The target is the flagellar protein FliL from Chromobacteriaceae.

Target sequence: MQQKPKKKHEGPPIFEKMDTFVVNLAGNDGSLLQIDMQAELGDEEAKKKFADYAPKVRSAVILLLSSKTAAEVSTAEGKVKLKAQVKQIINEAMDAGEEPVVESVLFTSFIIQKQ

Starting minibinder sequence: SYFNFEALSERDQSFVRALMRQIRRVRALLAEMRRAGGGLSDDDRAIRRALLRNRRQNTRFLRNILRRAAQQ

The predicted pose of the binder on its target:
């Protein structure tokens, strides 16, 4: 019996835009993060689940982002780590099993403002 | 002094719009948590605290932007 990995999805990937997040960063320096992101989903079933969990997903991402300092997320390495953490917390908020529903996260705008 | 939203740069106008949208969405998320009822888990309480802080901080930030713009 031949077994094939079932990780590839047929058809083009689906990218779902999330509304902009605006979050005060930790560290008491008045830094504010304005971030746009998209979630990569493998198929229409994943898209439907993502939409159904939208309030939980948004709440979890706000909690995660508000725990970060500007220093932590200003470097390229910090952004790579943040993408992994956002992907993880979104999938946890969706009660995904071992196979992620959101396959990747793309940051399409990343602006830190001090005030 | 006066405030003129149109006099703000395109980048600042975009930021103010995003800020107002975020405040509105957090308000809706908090309302949804209240309608769900029942006791909150430790995770839910952490989320609620983060949402409340976000709303408070973003509201203050918006007020400060508008006040500074009105004084120019």
């Amino acid at each position: 019996m031949q077994q094939k990995p079932k990780k590839k999805h047929e058809g083009p990937p689906i990218f779902e835009k999330m509304d902009t997040f605006v979050v005060n960063l930790a560290g008491n320096d008045g830094s504010l993060l304005q971030i746009d992101m998209q979630a990569e989903l493998g198929d229409e079933e994943a898209k439907k689940k993502f939409a159904d969990y939208a309030p939980k997903v948004r709440s979890a991402v706000i909690l995660l982002l508000s725990s970060k300092t500007a220093a932590e997320v200003s470097t390229a390495e910090g952004k790579v780590k943040l993408k992994a953490q956002v992907k993880q917390i979104i999938n946890e908020a969706m009660d995904a099993g071992e196979e992620p529903v959101v396959e990747s996260v793309l940051f399409t705008s990343f602006i830190i403002q001090k005030q | 002094s006066y405030f003129n939203f149109e006099a703000l740069s395109e980048r600042d106008q975009s930021f103010v719009r995003a800020l107002m949208r975020q405040i509105r969405r957090v308000r809706a998320l908090l309302a949804e948590m209240r309608r769900a009822g029942g006791g909150l888990s430790d995770d839910d309480r952490a989320i609620r605290r983060a949402l409340l802080r976000n709303r408070r901080q973003n509201t203050r930030f918006l007020r400060n932007i508008l006040r500074r713009a009105a004084q120019q």

All structures here are computed, and each mutation's effect is inferred from a model's rating of the interface, not measured.

Q: What happens with Val26Ile, in the binder's first helix?

A: The mutant is far inferior by the score. Val26 only grazes the target's Ile62, and isoleucine, although larger, keeps no consistent target contact. The extra methyl group may fit poorly here, but so small a contact change does not explain so large a loss. The starting design remains the parent sequence.

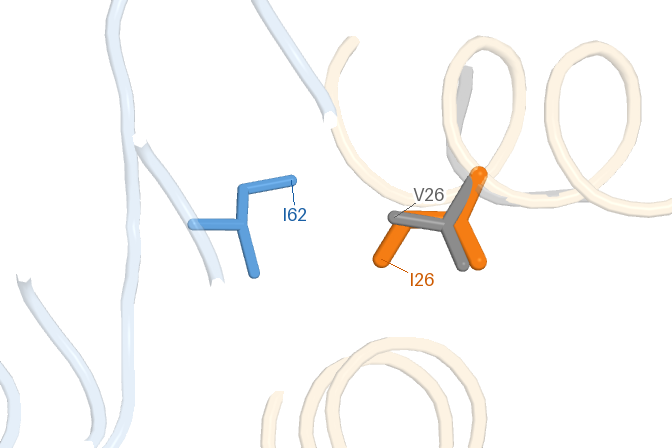
Val26Ile near the target's Ile62, with the old side chain in gray, the new one in orange and target residues in blue. The close-ups each come from a single predicted structure, whose polar contacts are dashed; some don't hold up in repeat predictions, and the text doesn't count them.

Q: How do Ser14Met and Phe15Tyr in the first helix fare together with Ile65Val in the second?

A: They are predicted to diminish binding sharply and are dropped. In the parent sequence, Phe15 rests against the target's Val22, Leu32, Gln34 and Gln113, while Ser14 just brushes Gln34 and Ile65 has no lasting contact. The mutant cannot be placed reliably on the target. Burying tyrosine's hydroxyl could be costly, though the three mutations cannot be judged separately.

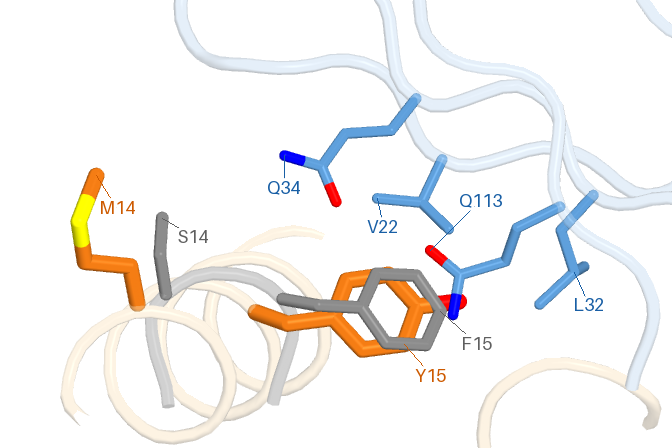
Phe15Tyr and Ser14Met, with the target's Val22, Leu32, Gln34 and Gln113.

Q: What does Ala50Gly do in the second helix?

A: It is expected to hurt badly, so alanine stays. The methyl group of Ala50 sits against the target's Leu63, which glycine hardly reaches. Glycine also makes helices less stable, so the mutation probably costs both a small hydrophobic contact and some rigidity.

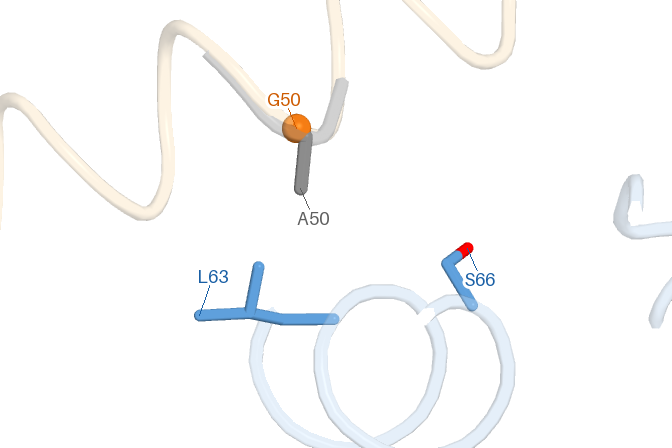
Ala50Gly beside the target's Leu63 and Ser66.

Q: What is the effect of Arg53Asn, also in the second helix?

A: It is computed to be favorable, and this mutant becomes the parent sequence. Neither arginine nor asparagine holds a steady contact with the target in these models, so the contacts leave the gain unexplained. Removing a positive charge from an arginine-rich helix might help indirectly.

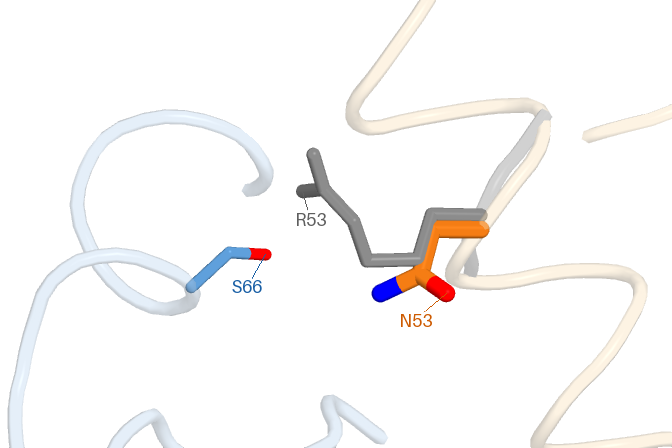
Arg53Asn near the target's Ser66.

Q: How does Phe61Arg, further along that helix, compare?

A: It is predicted to boost binding and is carried forward. Phe61 lies against the target's Leu32 and Gln115. Arginine keeps both contacts and adds a hydrogen bond to the target's Asn24, which also gains one from the binder's Gln57. This partly polar patch seems to suit a side chain whose long carbon stem can cover a leucine while its tip donates hydrogen bonds.

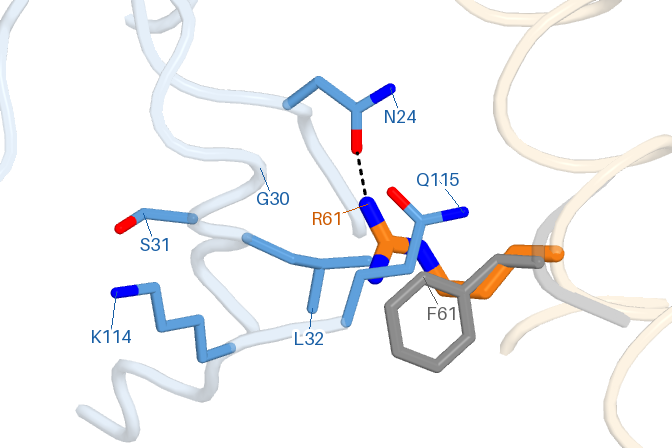
Phe61Arg among the target's Asn24, Gly30, Ser31, Leu32, Lys114 and Gln115.

Q: What follows from Ile47Leu, early in the second helix?

A: The mutant is expected to be a much weaker binder, and Ile47 is retained. Isoleucine contacts the target's Leu63, while leucine meets both Leu63 and Ser59, so no lost contact accounts for the result. The two side chains are equal in size but branch at different carbons, which suggests that shape matters here.

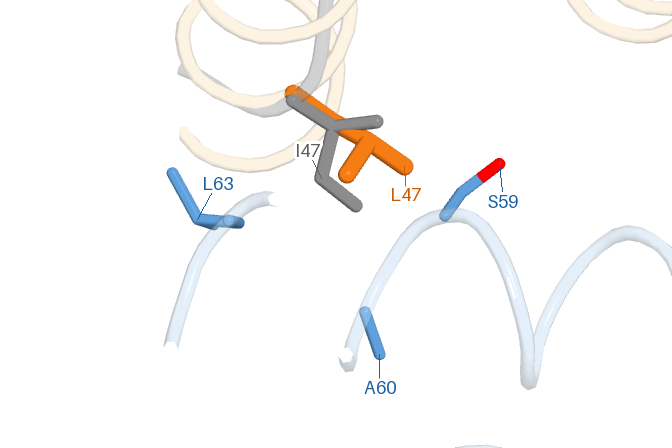
Ile47Leu with the target's Ser59, Ala60 and Leu63.

Q: What about Asn54Trp, in the middle of the second helix?

A: It is computed to be highly unfavorable, leaving the parent sequence unchanged. Asn54 forms a hydrogen bond to the backbone of the target's Val22 and nestles against its Ile62. With tryptophan, no dependable bound arrangement emerges. The bulky ring probably cannot fit this space or reproduce the small amide's hydrogen bond.

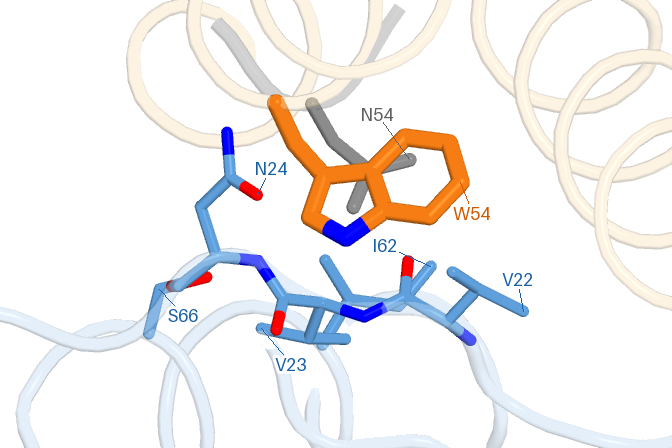
Asn54Trp laid onto the parent sequence's pose, with the target's Val22, Val23, Asn24, Ile62 and Ser66.

Q: How does the design respond to Leu29Val in the first helix?

A: The mutation is expected to hurt greatly and is not kept. Leu29 leans on the target's Pro55 and Arg58, whereas valine only skims Pro55 and Ser59. Elsewhere, the binder's Gln22 loses its packing against the target's Val22, while binder residues Phe15 and Arg21 gain contacts. Valine is likely too short to fill leucine's place, and it is also less suited to a helix.

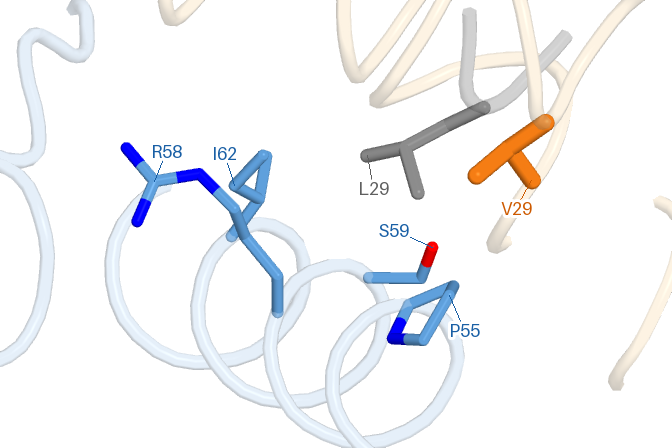
Leu29Val facing the target's Pro55, Arg58, Ser59 and Ile62.

Q: What comes of combining Asn4Thr in a loop, Gln22Phe in the first helix and Gln57Val in the second?

A: This mutant is superior by the score and becomes the parent sequence. Binder position 4 has no regular target contact before or after. Gln22 touches the target's Val22 and hydrogen-bonds to its Arg58; phenylalanine gives up that bond and spreads over the hydrophobic Phe21, Val22, Val23 and Ile62. Val57 still rests on the target's Asn24 but loses glutamine's hydrogen bond to it.

The binder's Asn54 also changes partners, trading its bond to the target's Val22 backbone for bonds to the Asn24 backbone and Ser66, and touching Val23. Binder residues Phe15 and Leu29 lose contact with the target's Leu32 and Arg58, respectively. With so much changing at once, no single mutation can take the credit.

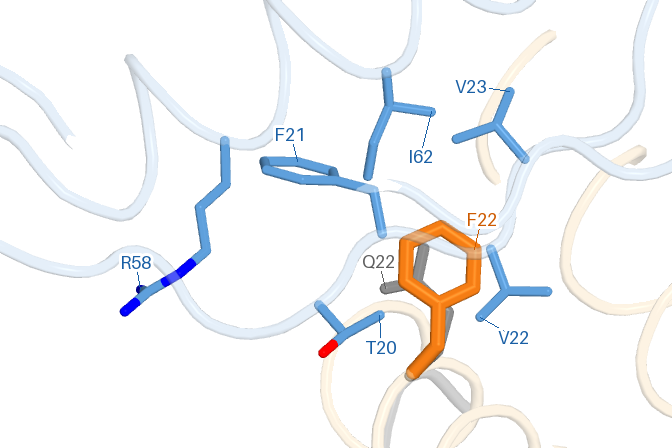
Gln22Phe with the target's Thr20, Phe21, Val22, Val23, Arg58 and Ile62.

Q: What do Ser14Asp and Arg25Met in the first helix do alongside Asp42Pro in the second?

A: The mutant is about level by the score and is not adopted. Arg25 forms a salt bridge with the target's Asp19 but also lies near its like-charged Arg58. Methionine lies against Asp19, Phe21 and Arg58 with neither the attraction nor the repulsion. Asp14 lightly touches the target's Gln34, and binder position 42 has no firm contact in either form.

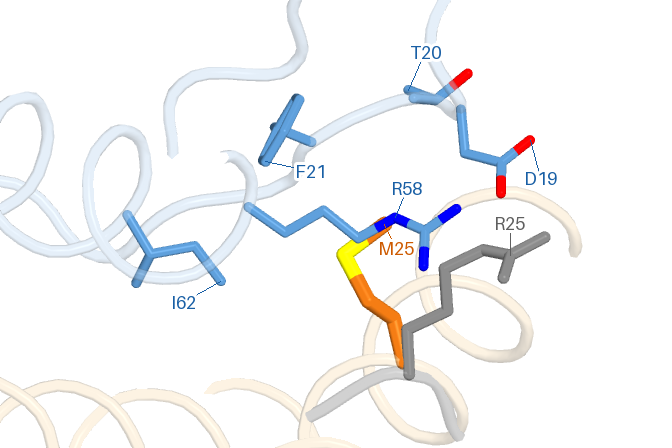
Arg25Met in the triple mutant, with the target's Asp19, Thr20, Phe21, Arg58 and Ile62.

Q: And what does Arg25Met do alone?

A: Predicted binding is essentially unchanged, so Arg25 stays. Methionine again replaces the salt bridge with packing against the target's Asp19, Phe21 and Arg58. The binder's Leu29 regains the target's Arg58, while binder residues Leu19 and Glu32 lose the target's Val22 and Pro55. New packing and relief from repulsion may roughly offset the lost attraction.

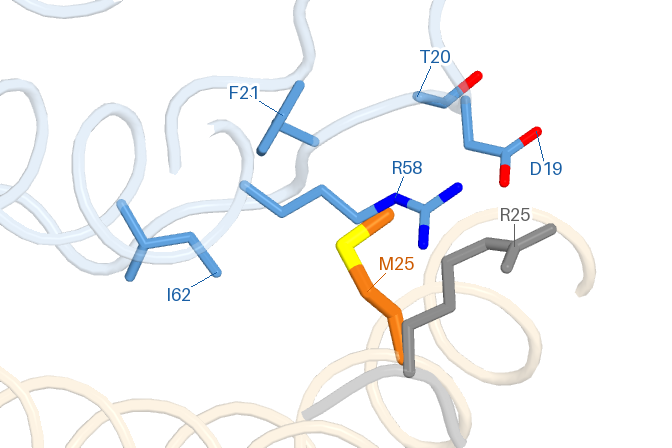
Arg25Met alone, with the target's Asp19, Thr20, Phe21, Arg58 and Ile62.

Q: How does Phe22Ala in the first helix fare?

A: It is computed to be roughly neutral, and the parent sequence keeps Phe22. Alanine still meets the target's Val22 but no longer reaches Phe21, Val23 or Ile62. Among other shifts, the binder's Asn54 recovers its bond to the target's Val22 backbone, and binder residues Ala46 and Ile47 lose some packing. The ring therefore appears dispensable. The earlier gain could instead reflect the removal of Gln22, or the accompanying Asn4Thr and Gln57Val.

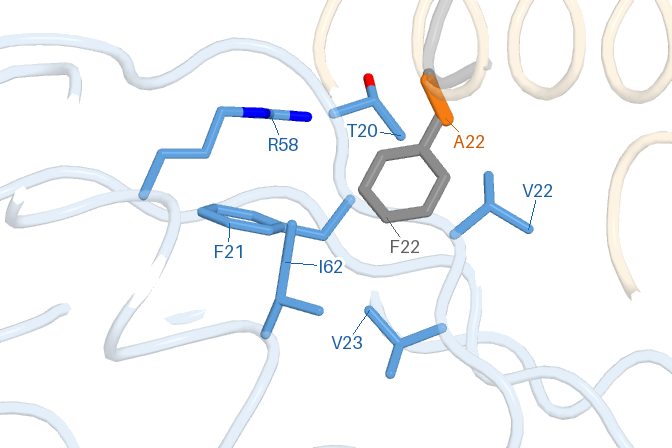
Phe22Ala with the target's Thr20, Phe21, Val22, Val23, Arg58 and Ile62.

Q: What results when Ser14Asp and Asp42Pro are joined by Asn64Gln, late in the second helix?

A: The set is expected neither to help nor to hurt, and it is left behind. None of the original residues engages the target steadily. Asp14 and Gln64 make only glancing contact with the target's Gln34 and Gln115, respectively, and Pro42 makes none that persists. These positions probably tolerate the mutations because they are peripheral.

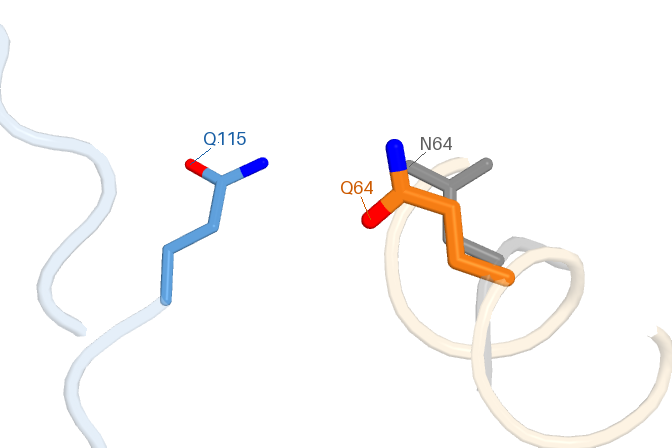
Asn64Gln near the target's Gln115.

Q: What is the effect of Arg60Glu in the second helix?

A: The mutant is expected to bind about as well as the parent sequence, which stays as it is. Neither side chain has a stable contact with the target, which may be why even reversing the charge matters so little.

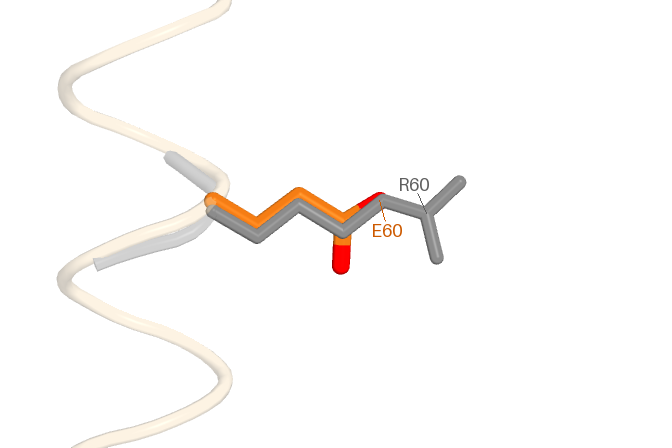
Arg60Glu, with no target residue close enough to be drawn.

Q: What happens with Phe15Asn in the first helix?

A: It is predicted to diminish binding severely and is rejected. In the current parent sequence, Phe15 covers the target's Val22 and Gln113, while the mutant's placement on the target is uncertain. A small polar amide presumably cannot replace the ring's broad hydrophobic surface. The earlier tyrosine mutant also fits a preference for a nonpolar ring, although it carries other mutations too.

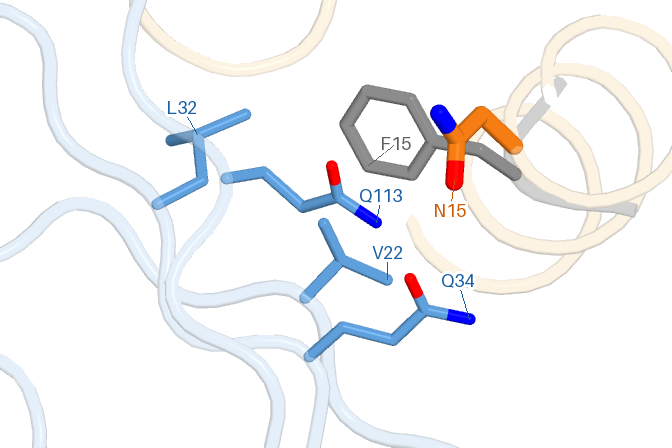
Phe15Asn laid onto the parent sequence's pose, with the target's Val22, Leu32, Gln34 and Gln113.

Q: How does Glu32Asp in the first helix fare with Asn53Gly and Asn64Ser in the second?

A: The combination is far inferior by the score and is discarded. In the parent sequence, Glu32 rests on the target's Pro55, Asn53 grazes its Asn24, and Asn64 has no regular partner. The mutant yields no trustworthy pose for comparison. Aspartate's shorter reach or glycine's loosening of the helix could be responsible, but neither is tested alone.

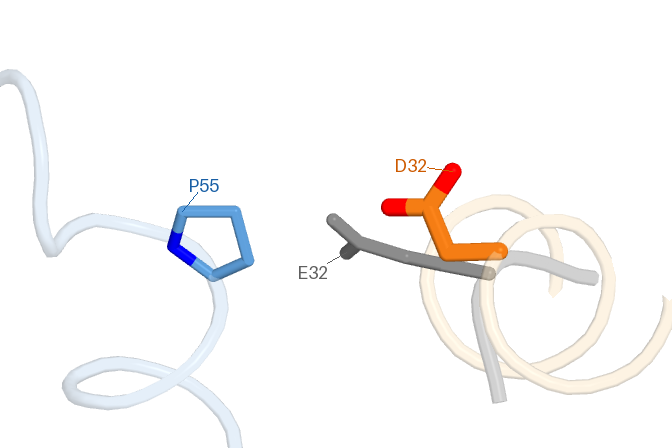
Glu32Asp laid onto the parent sequence's pose, beside the target's Pro55.

The best design overall carries Asn4Thr, Gln22Phe, Arg53Asn, Gln57Val and Phe61Arg. It is far superior to the starting design by the score, and its interface is predicted with confidence.

Final sequence: SYFTFEALSERDQSFVRALMRFIRRVRALLAEMRRAGGGLSDDDRAIRRALLNNRRVNTRRLRNILRRAAQQ

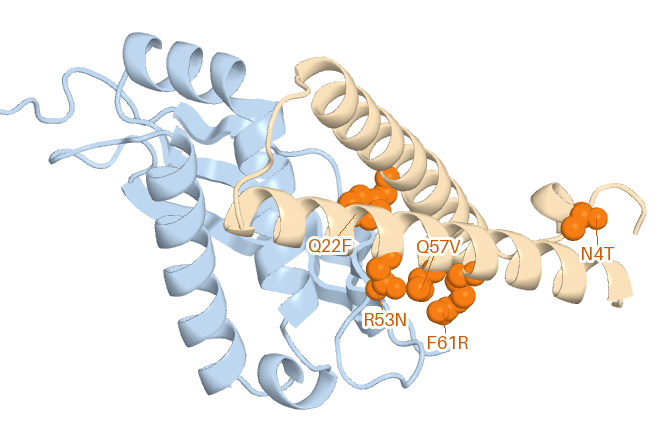
The whole final complex, with the target in pale blue, the binder in pale orange and the side chains that differ from the start as orange spheres.

The predictions favor a binder whose two helices cover the target's strand from Phe21 to Asn24 and its helix from Pro55 to Ser66. They favor closely fitted hydrophobic side chains: phenylalanine at binder position 15 against the target's Val22 and Gln113, leucine at 29 against Pro55, and isoleucine at 47 and alanine at 50 against Leu63. Valine is preferred to isoleucine at 26. The binder's Leu19 and Leu51 add packing, and its Asn58 bonds to the target's Val22 backbone, but these three are untested.

Among polar contacts, the predictions favor a compact asparagine at binder position 54, bonding to the target's strand backbone and Ser66. They also favor arginine at 61, which in the final model covers the target's Leu32 and bonds to the backbone of Gly30, Gln113 and Lys114. There is more freedom at binder position 22, which accepts phenylalanine or alanine, at 25, which accepts arginine or methionine, and at 14, 42, 60 and 64, which tolerate at least some changes.

The mutations to avoid, by these predictions, are a small polar residue at 15, a shorter side chain at 29, glycine at 50 and a bulky ring at 54. Even conservative swaps at 26 and 47 are computed to be very costly, so neither similar chemistry nor an added contact guarantees a better predicted fit.